# Mutating a nanobody against an MPN domain-containing protein

Our target is an MPN domain-containing protein from an Acidobacteriota bacterium.

Target sequence: MLPRYGARPVEQFGTVLLDTKHRVLKTAILSVGTRDASLVHPREAFREAAGGGAAAVVLFHNHHSGDSTPSAEDLMLTARLVEAGRVMGIDVVDHLVLADARYCSFKEMGRL

Starting nanobody, numbered sequentially like the target: EVQLVESGGGLVQAGGSLRLSCVASGIINDRHLMAWYRQPPGNERDWVATIFLLIERYADSVKGRFTVSRDNAKNTLYLQMNSLEPEDTATYYCWDRKRDIWGQGTLVTVSS

Here is the predicted structure of the unmutated complex.
Amino acid sequence: MLPRYGARPVEQFGTVLLDTKHRVLKTAILSVGTRDASLVHPREAFREAAGGGAAAVVLFHNHHSGDSTPSAEDLMLTARLVEAGRVMGIDVVDHLVLADARYCSFKEMGRL
Amino acid sequence: EVQLVESGGGLVQAGGSLRLSCVASGIINDRHLMAWYRQPPGNERDWVATIFLLIERYADSVKGRFTVSRDNAKNTLYLQMNSLEPEDTATYYCWDRKRDIWGQGTLVTVSS
Repeated sequence: MLPRYGARPVEQFGTVLLDTKHRVLKTAILSVGTRDASLVHPREAFREAAGGGAAAVVLFHNHHSGDSTPSAEDLMLTARLVEAGRVMGIDVVDHLVLADARYCSFKEMGRL
Repeated sequence: EVQLVESGGGLVQAGGSLRLSCVASGIINDRHLMAWYRQPPGNERDWVATIFLLIERYADSVKGRFTVSRDNAKNTLYLQMNSLEPEDTATYYCWDRKRDIWGQGTLVTVSS
């Protein structure tokens, strides 16, 4: 393995499932085939939460680059999933962009 | 004041396994992002793994071989290291992001 930026990054998207008191129930991850957060469809994002009986979710995905700054695509995806969650009755309470041991919270940024 | 103490390091043959522990003197839980880093001899400290809200992330170089876990009842973070390679030789540190504290490190040496 060579230490360098950009070595075959694979971004993963998932949800942290929460109960009605926002306690963490479990984490559900989309399959490895999702490489671009803008390609996450609401039916895929919420299928696991709906099947698992979650009252709310925290969305998360990783940036392989080590930079946790949300992209324009992350902003658009978040807005789309918040709207879908409103329709489905499953609140999206935050979206976390993870990079290594850092994260950016949409809620802390005032974008959710 | 909370302190972190790593243990479990030592000399191991390539292909072997070790489990590192990081015991916190105070309460840790799922809302604490905790991470493992390592510093190879003569090199900078590199990120290894993160655990946060039951989300686990790994550096590409250790993915599939290392597993991070946490036992909140014991205030302990673990790193299970399998299929060790000489390139894994380093001092391993745990980090609690919420408190911004590090352990003193535990040395892992992997011989060929």

Every structure and every effect on binding here is a model's best estimate, and none is a measurement.

## F52->I/L54->G/R97->K/K98->H

The bottom line on these mutations is poorer predicted binding, so the starting design remains our baseline. In the binder's CDR2, I52 meets target L96 and Y103 as phenylalanine does. But G54 gives up leucine's contact with target V24, and binder L53 loses its backbone hydrogen bond to target T27. In CDR3, K97 lacks arginine's hydrogen bond to target Y103, while position 98 stays uninvolved. New contacts from binder D30 and L53 to target V24 and V58 apparently do not compensate.

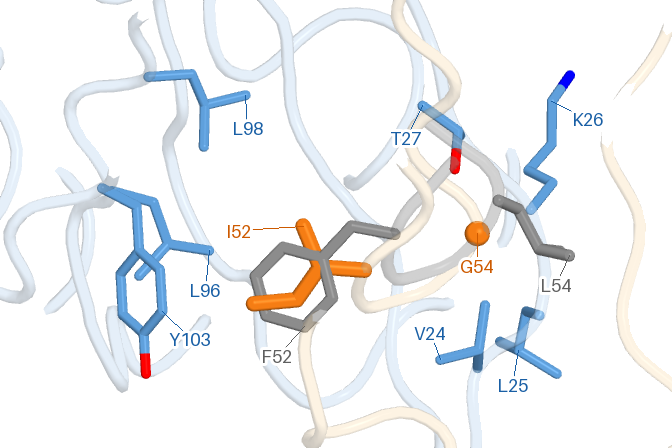
F52->I and L54->G near target V24, T27, L96 and Y103, with old side chains gray, new ones orange and target residues blue. These views use one predicted model apiece and draw its polar contacts as dashes; the description keeps to bonds found in a majority of the models.

## L33->W/I55->L/R57->H

Given these mutations, we expect the variant to fall far short of the baseline. The model cannot place it reliably, so we can only inspect the baseline. There, CDR1 residue L33 lies against target A101 and Y103, and in CDR2, I55 meets target V16, F60 and L98, while R57 reaches target N62 and L98. Tryptophan's bulk or leucine's different branching could spoil that fit.

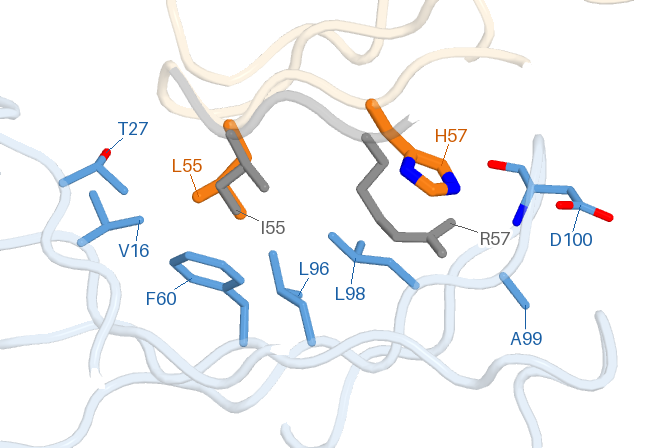
I55->L and R57->H beside target V16, F60, L98 and D100.

## L33->Y/F52->V/R57->A

This variant is predicted to bind much less strongly, and it too has no dependable pose. Tyrosine puts a ring where binder L33 meets target A101 and Y103. Valine and alanine shorten the side chains that reach target L96, Y103, N62 and L98. Crowding in one place and gaps in another are both plausible.

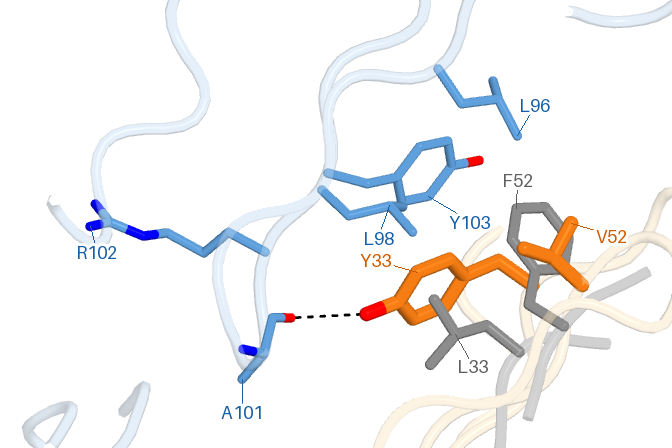
L33->Y and F52->V with target L96, L98, A101 and Y103.

## R31->D/F52->L/R57->T

Here the bottom line is improved predicted binding, and all three mutations enter the baseline. Binder L52 keeps target Y103 and trades target L96 for L98, perhaps because a flexible leucine suits these hydrophobic strand residues. T57 retains target N62 but lets go of L98.

Notice that D31, in CDR1, loses arginine's hydrogen bond to the backbone of target H22, and binder R97 loses its bond to target Y103. Neither bond seems essential, though the contacts do not really explain the gain.

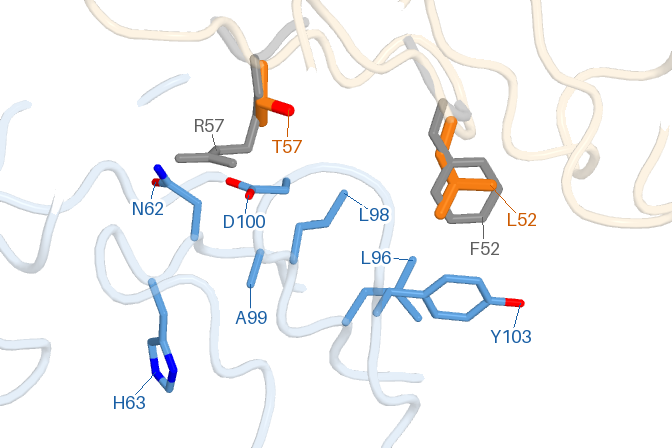
F52->L and R57->T among target N62, L96, L98 and Y103.

## D30->Q/I55->M

With this pair, we expect binding well below the baseline's, and the model finds no convincing complex. Binder D30, in CDR1, only grazes target V24, whereas I55 sits against target V16, F60 and L98. That makes methionine the likelier culprit: it is still hydrophobic, but longer, more flexible and unbranched.

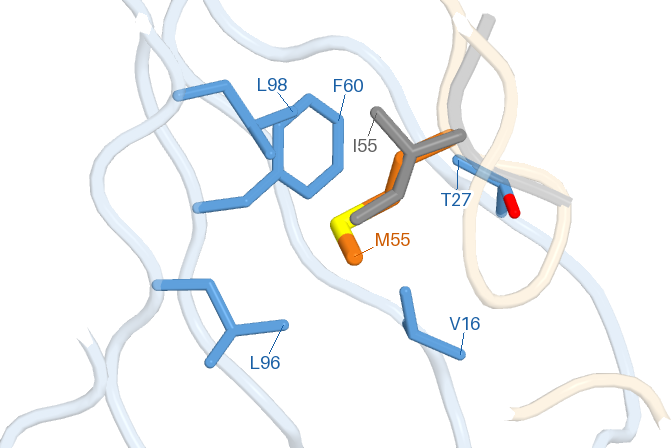
I55->M facing target V16, F60 and L98.

## L33->I/L54->R

The L33->I/L54->R variant is predicted to bind far more weakly, with its placement unresolved. Isoleucine moves the branch closer to the backbone where binder L33 meets target A101 and Y103. Arginine brings a long, charged chain where binder L54 rests on the nonpolar target V24. Either could be responsible.

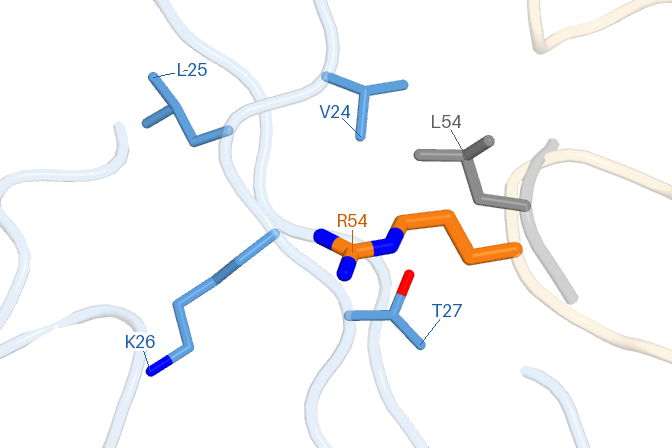
L54->R alongside target V24, L25, K26 and T27.

## A35->I/T50->M/T57->Y/W95->Y

Our bottom line is much poorer predicted binding, without a trustworthy pose. In the baseline, CDR1 residue A35 brushes target A101, and CDR3 residue W95 leans on it. CDR2 residue T50 also touches it and hydrogen-bonds to the backbone of target D100. Methionine cannot replace that hydroxyl, and larger residues at 35 and 50 may crowd this target loop. Tyrosine also adds bulk where binder T57 meets target N62.

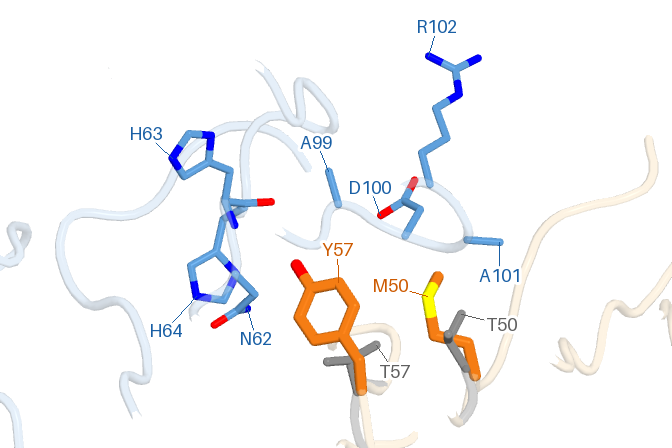
T57->Y and T50->M, laid onto the baseline's pose, near target N62, D100 and A101.

## T57->L/R97->K

Given this pair, the variant is expected to surpass the baseline, and we carry both mutations forward. Binder L57 keeps target N62 and regains target L98, plausibly because its longer nonpolar side chain extends the hydrophobic contact. K97 lies against target Y103 just as arginine does. The visible change is at 57, but we cannot separate the contributions.

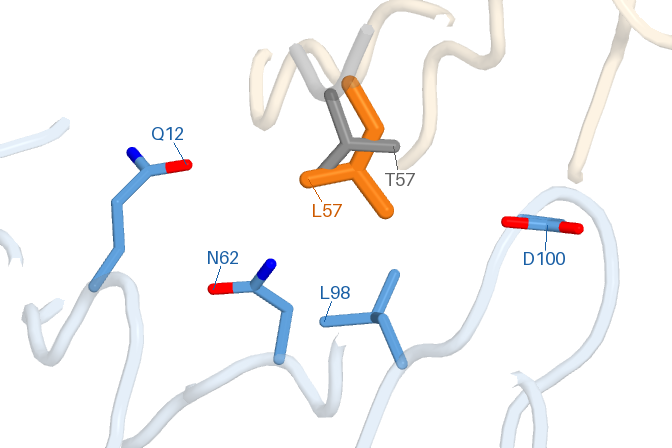
T57->L beside target Q12, N62, L98 and D100.

## L33->F/T50->V/L54->Y

This variant is predicted to bind much less strongly. Binder F33 keeps target A101 and Y103 and adds R102, while Y54 meets target V24 as leucine does. V50 touches target A101, but with no hydroxyl it loses the hydrogen bond to the target D100 backbone. Binder W95 also loses target A101, which framework residue W47 picks up. The lost bond and a rearranged fit around this loop may outweigh the additions.

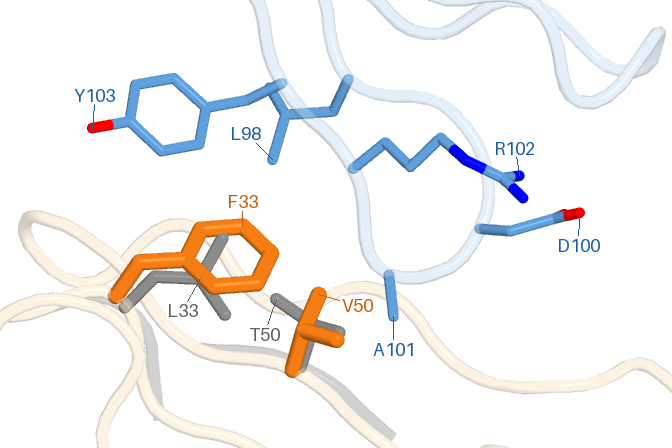
L33->F and T50->V around target D100, A101, R102 and Y103.

## D31->S/K98->R

The bottom line here is essentially unchanged predicted binding, so we keep the baseline. Neither binder position makes a lasting contact with the target, before or after. That is presumably why we can remove one charge and swap another with so little effect.

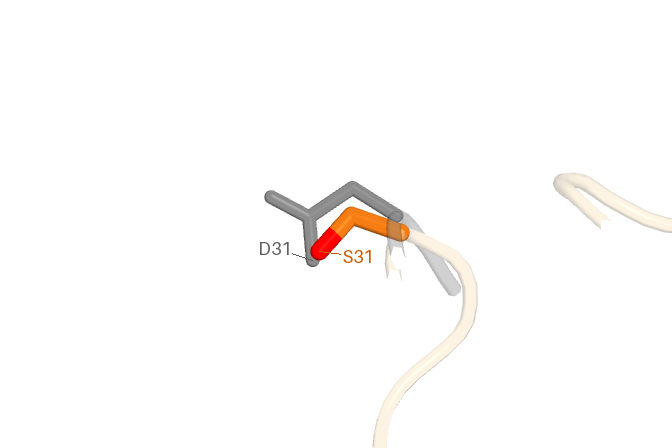
D31->S, with no target residue close enough to draw.

## D31->S/L54->S/E56->T/L57->I

With these mutations, we expect the variant to outdo the baseline, and all four are carried forward. Binder S54 exchanges leucine's contact with target V24 for a hydrogen bond to target T27, a natural partner for a small hydroxyl side chain. I57 holds target N62 and L98 and adds D100. T56, in CDR2, just reaches target Q12, which glutamate does not, while binder L53 loses target V16.

S31 remains out of contact, and we have just seen it in a neutral pair. So the gain probably comes from CDR2, though no single mutation can claim it.

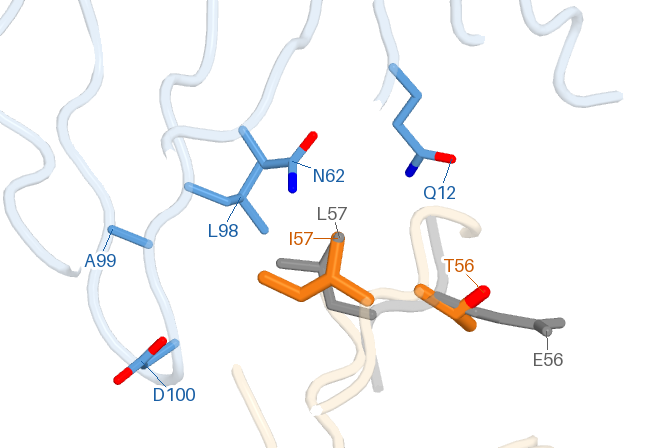
L57->I and E56->T near target Q12, N62, L98 and D100.

## L52->F/S54->L/T56->E/K97->R

This variant is predicted to bind less strongly. All four mutations restore starting residues. Binder F52 matches leucine's contacts with target L96, L98 and Y103, E56 still skims target Q12, and R97 stays on target Y103. L54 returns to target V24, giving up serine's hydrogen bond to T27.

Binder L53 regains its backbone bond to target T27 but loses V58, and binder I57 loses target L98. The cost may therefore lie in how the whole of CDR2 sits.

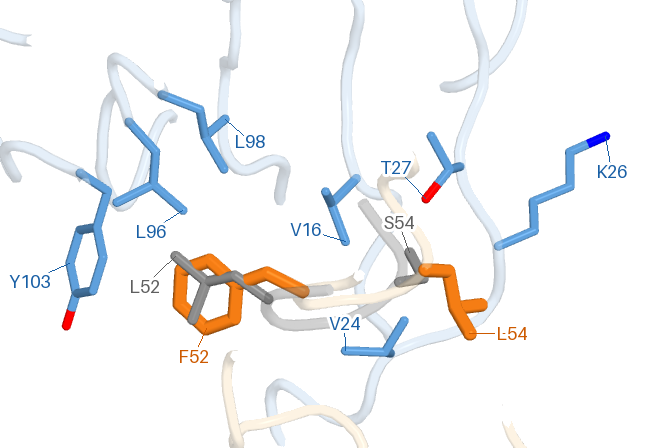
L52->F and S54->L with target V24, T27, L96, L98 and Y103.

## I55->E/Y58->H/W95->F/K97->F

The bottom line is a large drop in predicted binding, and the model settles on no reliable arrangement. Glutamate would put a charge against target V16, F60 and L98, where binder I55 sits, and burying a charge is usually costly. The phenylalanines also alter the CDR3 residues that meet target A101 and Y103. Binder Y58 has no consistent contact to lose.

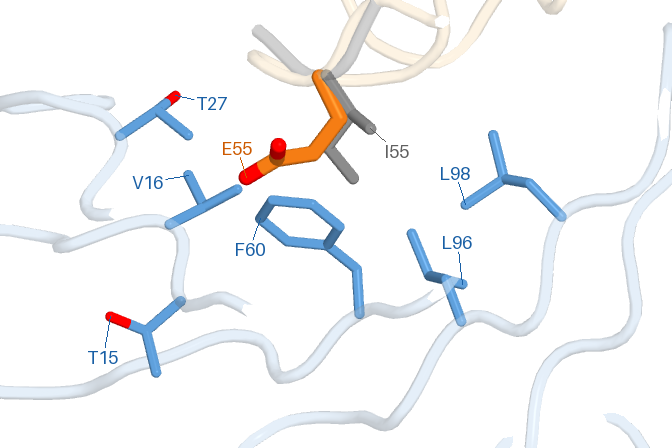
I55->E, laid onto the baseline's pose, facing target V16, F60 and L98.

## I57->N/K97->Q/K98->N

Given these mutations, we expect the variant to trail the baseline by a wide margin. Binder N57 forms a hydrogen bond to target N62 but gives up isoleucine's contacts with L98 and D100, and binder L52 also loses target L98. Q97 hardly reaches target Y103, where lysine lies against it, and position 98 remains uninvolved. The new hydrogen bond seems poor compensation for the lost packing.

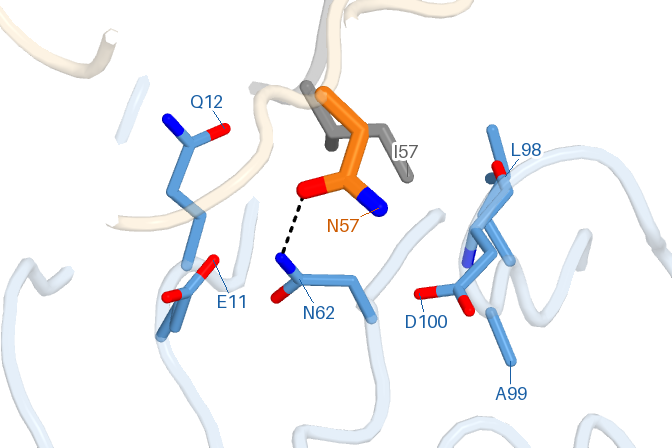
I57->N next to target N62, L98 and D100.

## L33->F/S54->A

The L33->F/S54->A variant is predicted to bind far less strongly. Binder A54 loses the hydroxyl, though its backbone hydrogen-bonds to target T27. F33 again adds target R102 to A101 and Y103, and again binder W95 loses target A101. This time binder L52 loses target L98 too. Seeing W95 lose its contact in both F33 variants suggests that the ring displaces its neighbors, although we never see it tested alone.

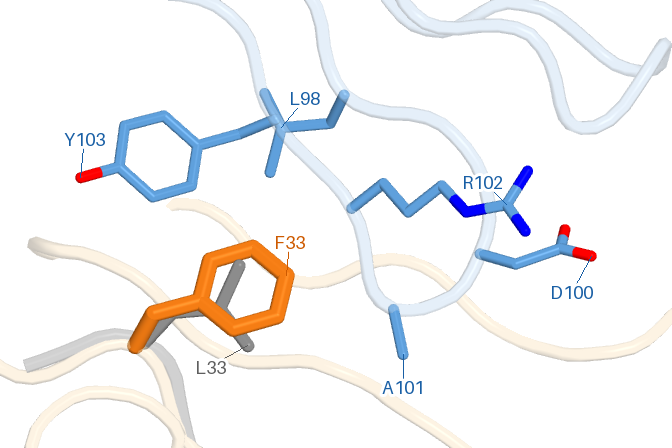
L33->F beside target L98, A101, R102 and Y103.

## D30->N/L52->Y/S54->T/I55->V

Our bottom line is much poorer predicted binding, with no credible pose to examine. Valine shortens binder I55, possibly leaving a gap against target V16, F60 and L98. Tyrosine brings a hydroxyl to where binder L52 meets target L96, L98 and Y103. Threonine adds a methyl where binder S54 bonds to target T27, while binder D30 has only a glancing contact with target V24 to lose.

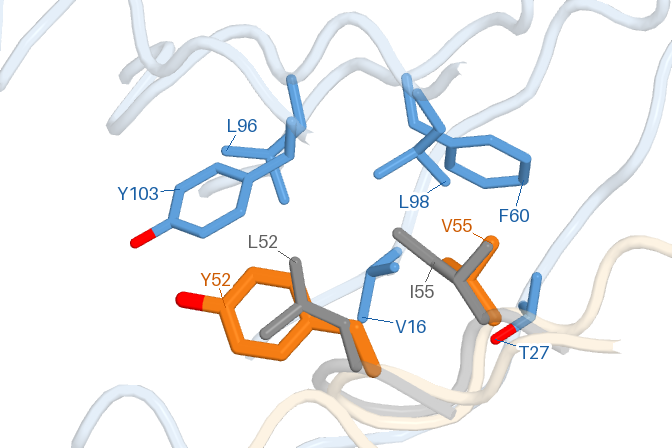
I55->V and L52->Y among target V16, F60, L96, L98 and Y103.

## L33->A/A35->F/S54->T/I55->M

With this set, the variant is expected to fall far below the baseline, and its position on the target is uncertain. Alanine removes most of the side chain that binder L33 lays against target A101 and Y103, while F35 may crowd target A101. T54 and M55 reshape the binder where it meets target T27, V16, F60 and L98. Any of these could contribute.

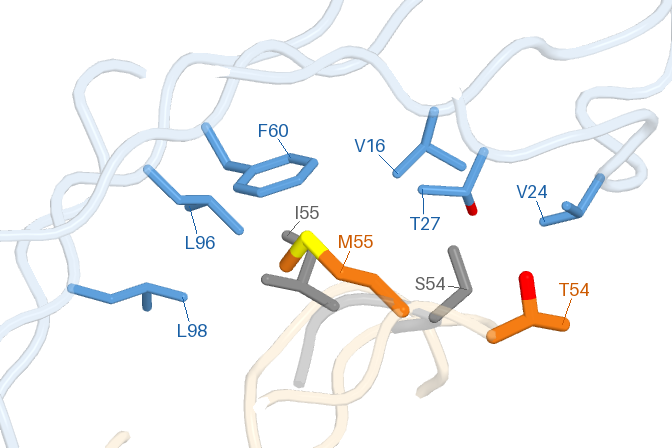
I55->M and S54->T near target V16, T27, F60 and L98.

## What this target wants from a binder

The best design overall differs from the start by R31->S/F52->L/L54->S/E56->T/R57->I/R97->K. Its predicted binding is far better, and the model is confident about its interface.

Final sequence: EVQLVESGGGLVQAGGSLRLSCVASGIINDSHLMAWYRQPPGNERDWVATILLSITIYADSVKGRFTVSRDNAKNTLYLQMNSLEPEDTATYYCWDKKRDIWGQGTLVTVSS

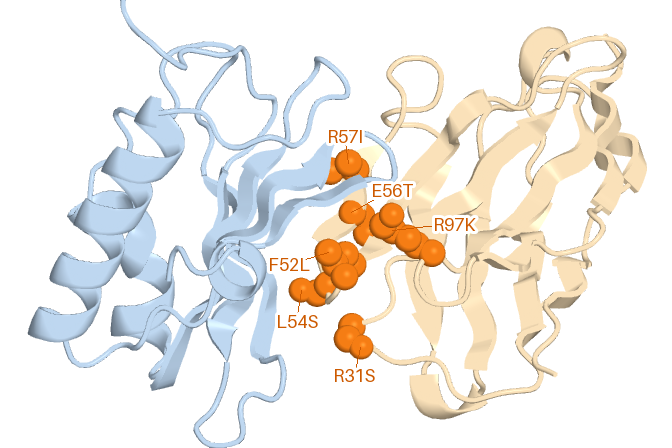
The whole final complex, with the target pale blue, the binder pale orange and side chains that differ from the start as orange spheres.

The predictions favor a CDR2 that lays aliphatic side chains across the target's strands. Binder L52 covers target L96, L98 and Y103, L53 meets V58, and I55 meets V16, F60 and L98. At binder position 57, isoleucine or leucine reaches target N62 and L98. Small hydroxyl residues supply the hydrogen bonds, from binder T50 to the target D100 backbone and from binder S54 to target T27.

They also favor keeping binder L33, Y37 and W95 around target A101, binder W47 against target D100, and binder K97 along target Y103. Binder positions 31 and 98 appear tolerant.

The main thing to avoid is replacing binder L33 or I55. Every variant that does so is predicted to be far worse, even with similar side chains, although each carries other mutations too. More tentatively, the predictions argue against bulk at binder positions 35 and 50, losing the hydroxyl at 50, and trading the packing at 57 for a hydrogen bond.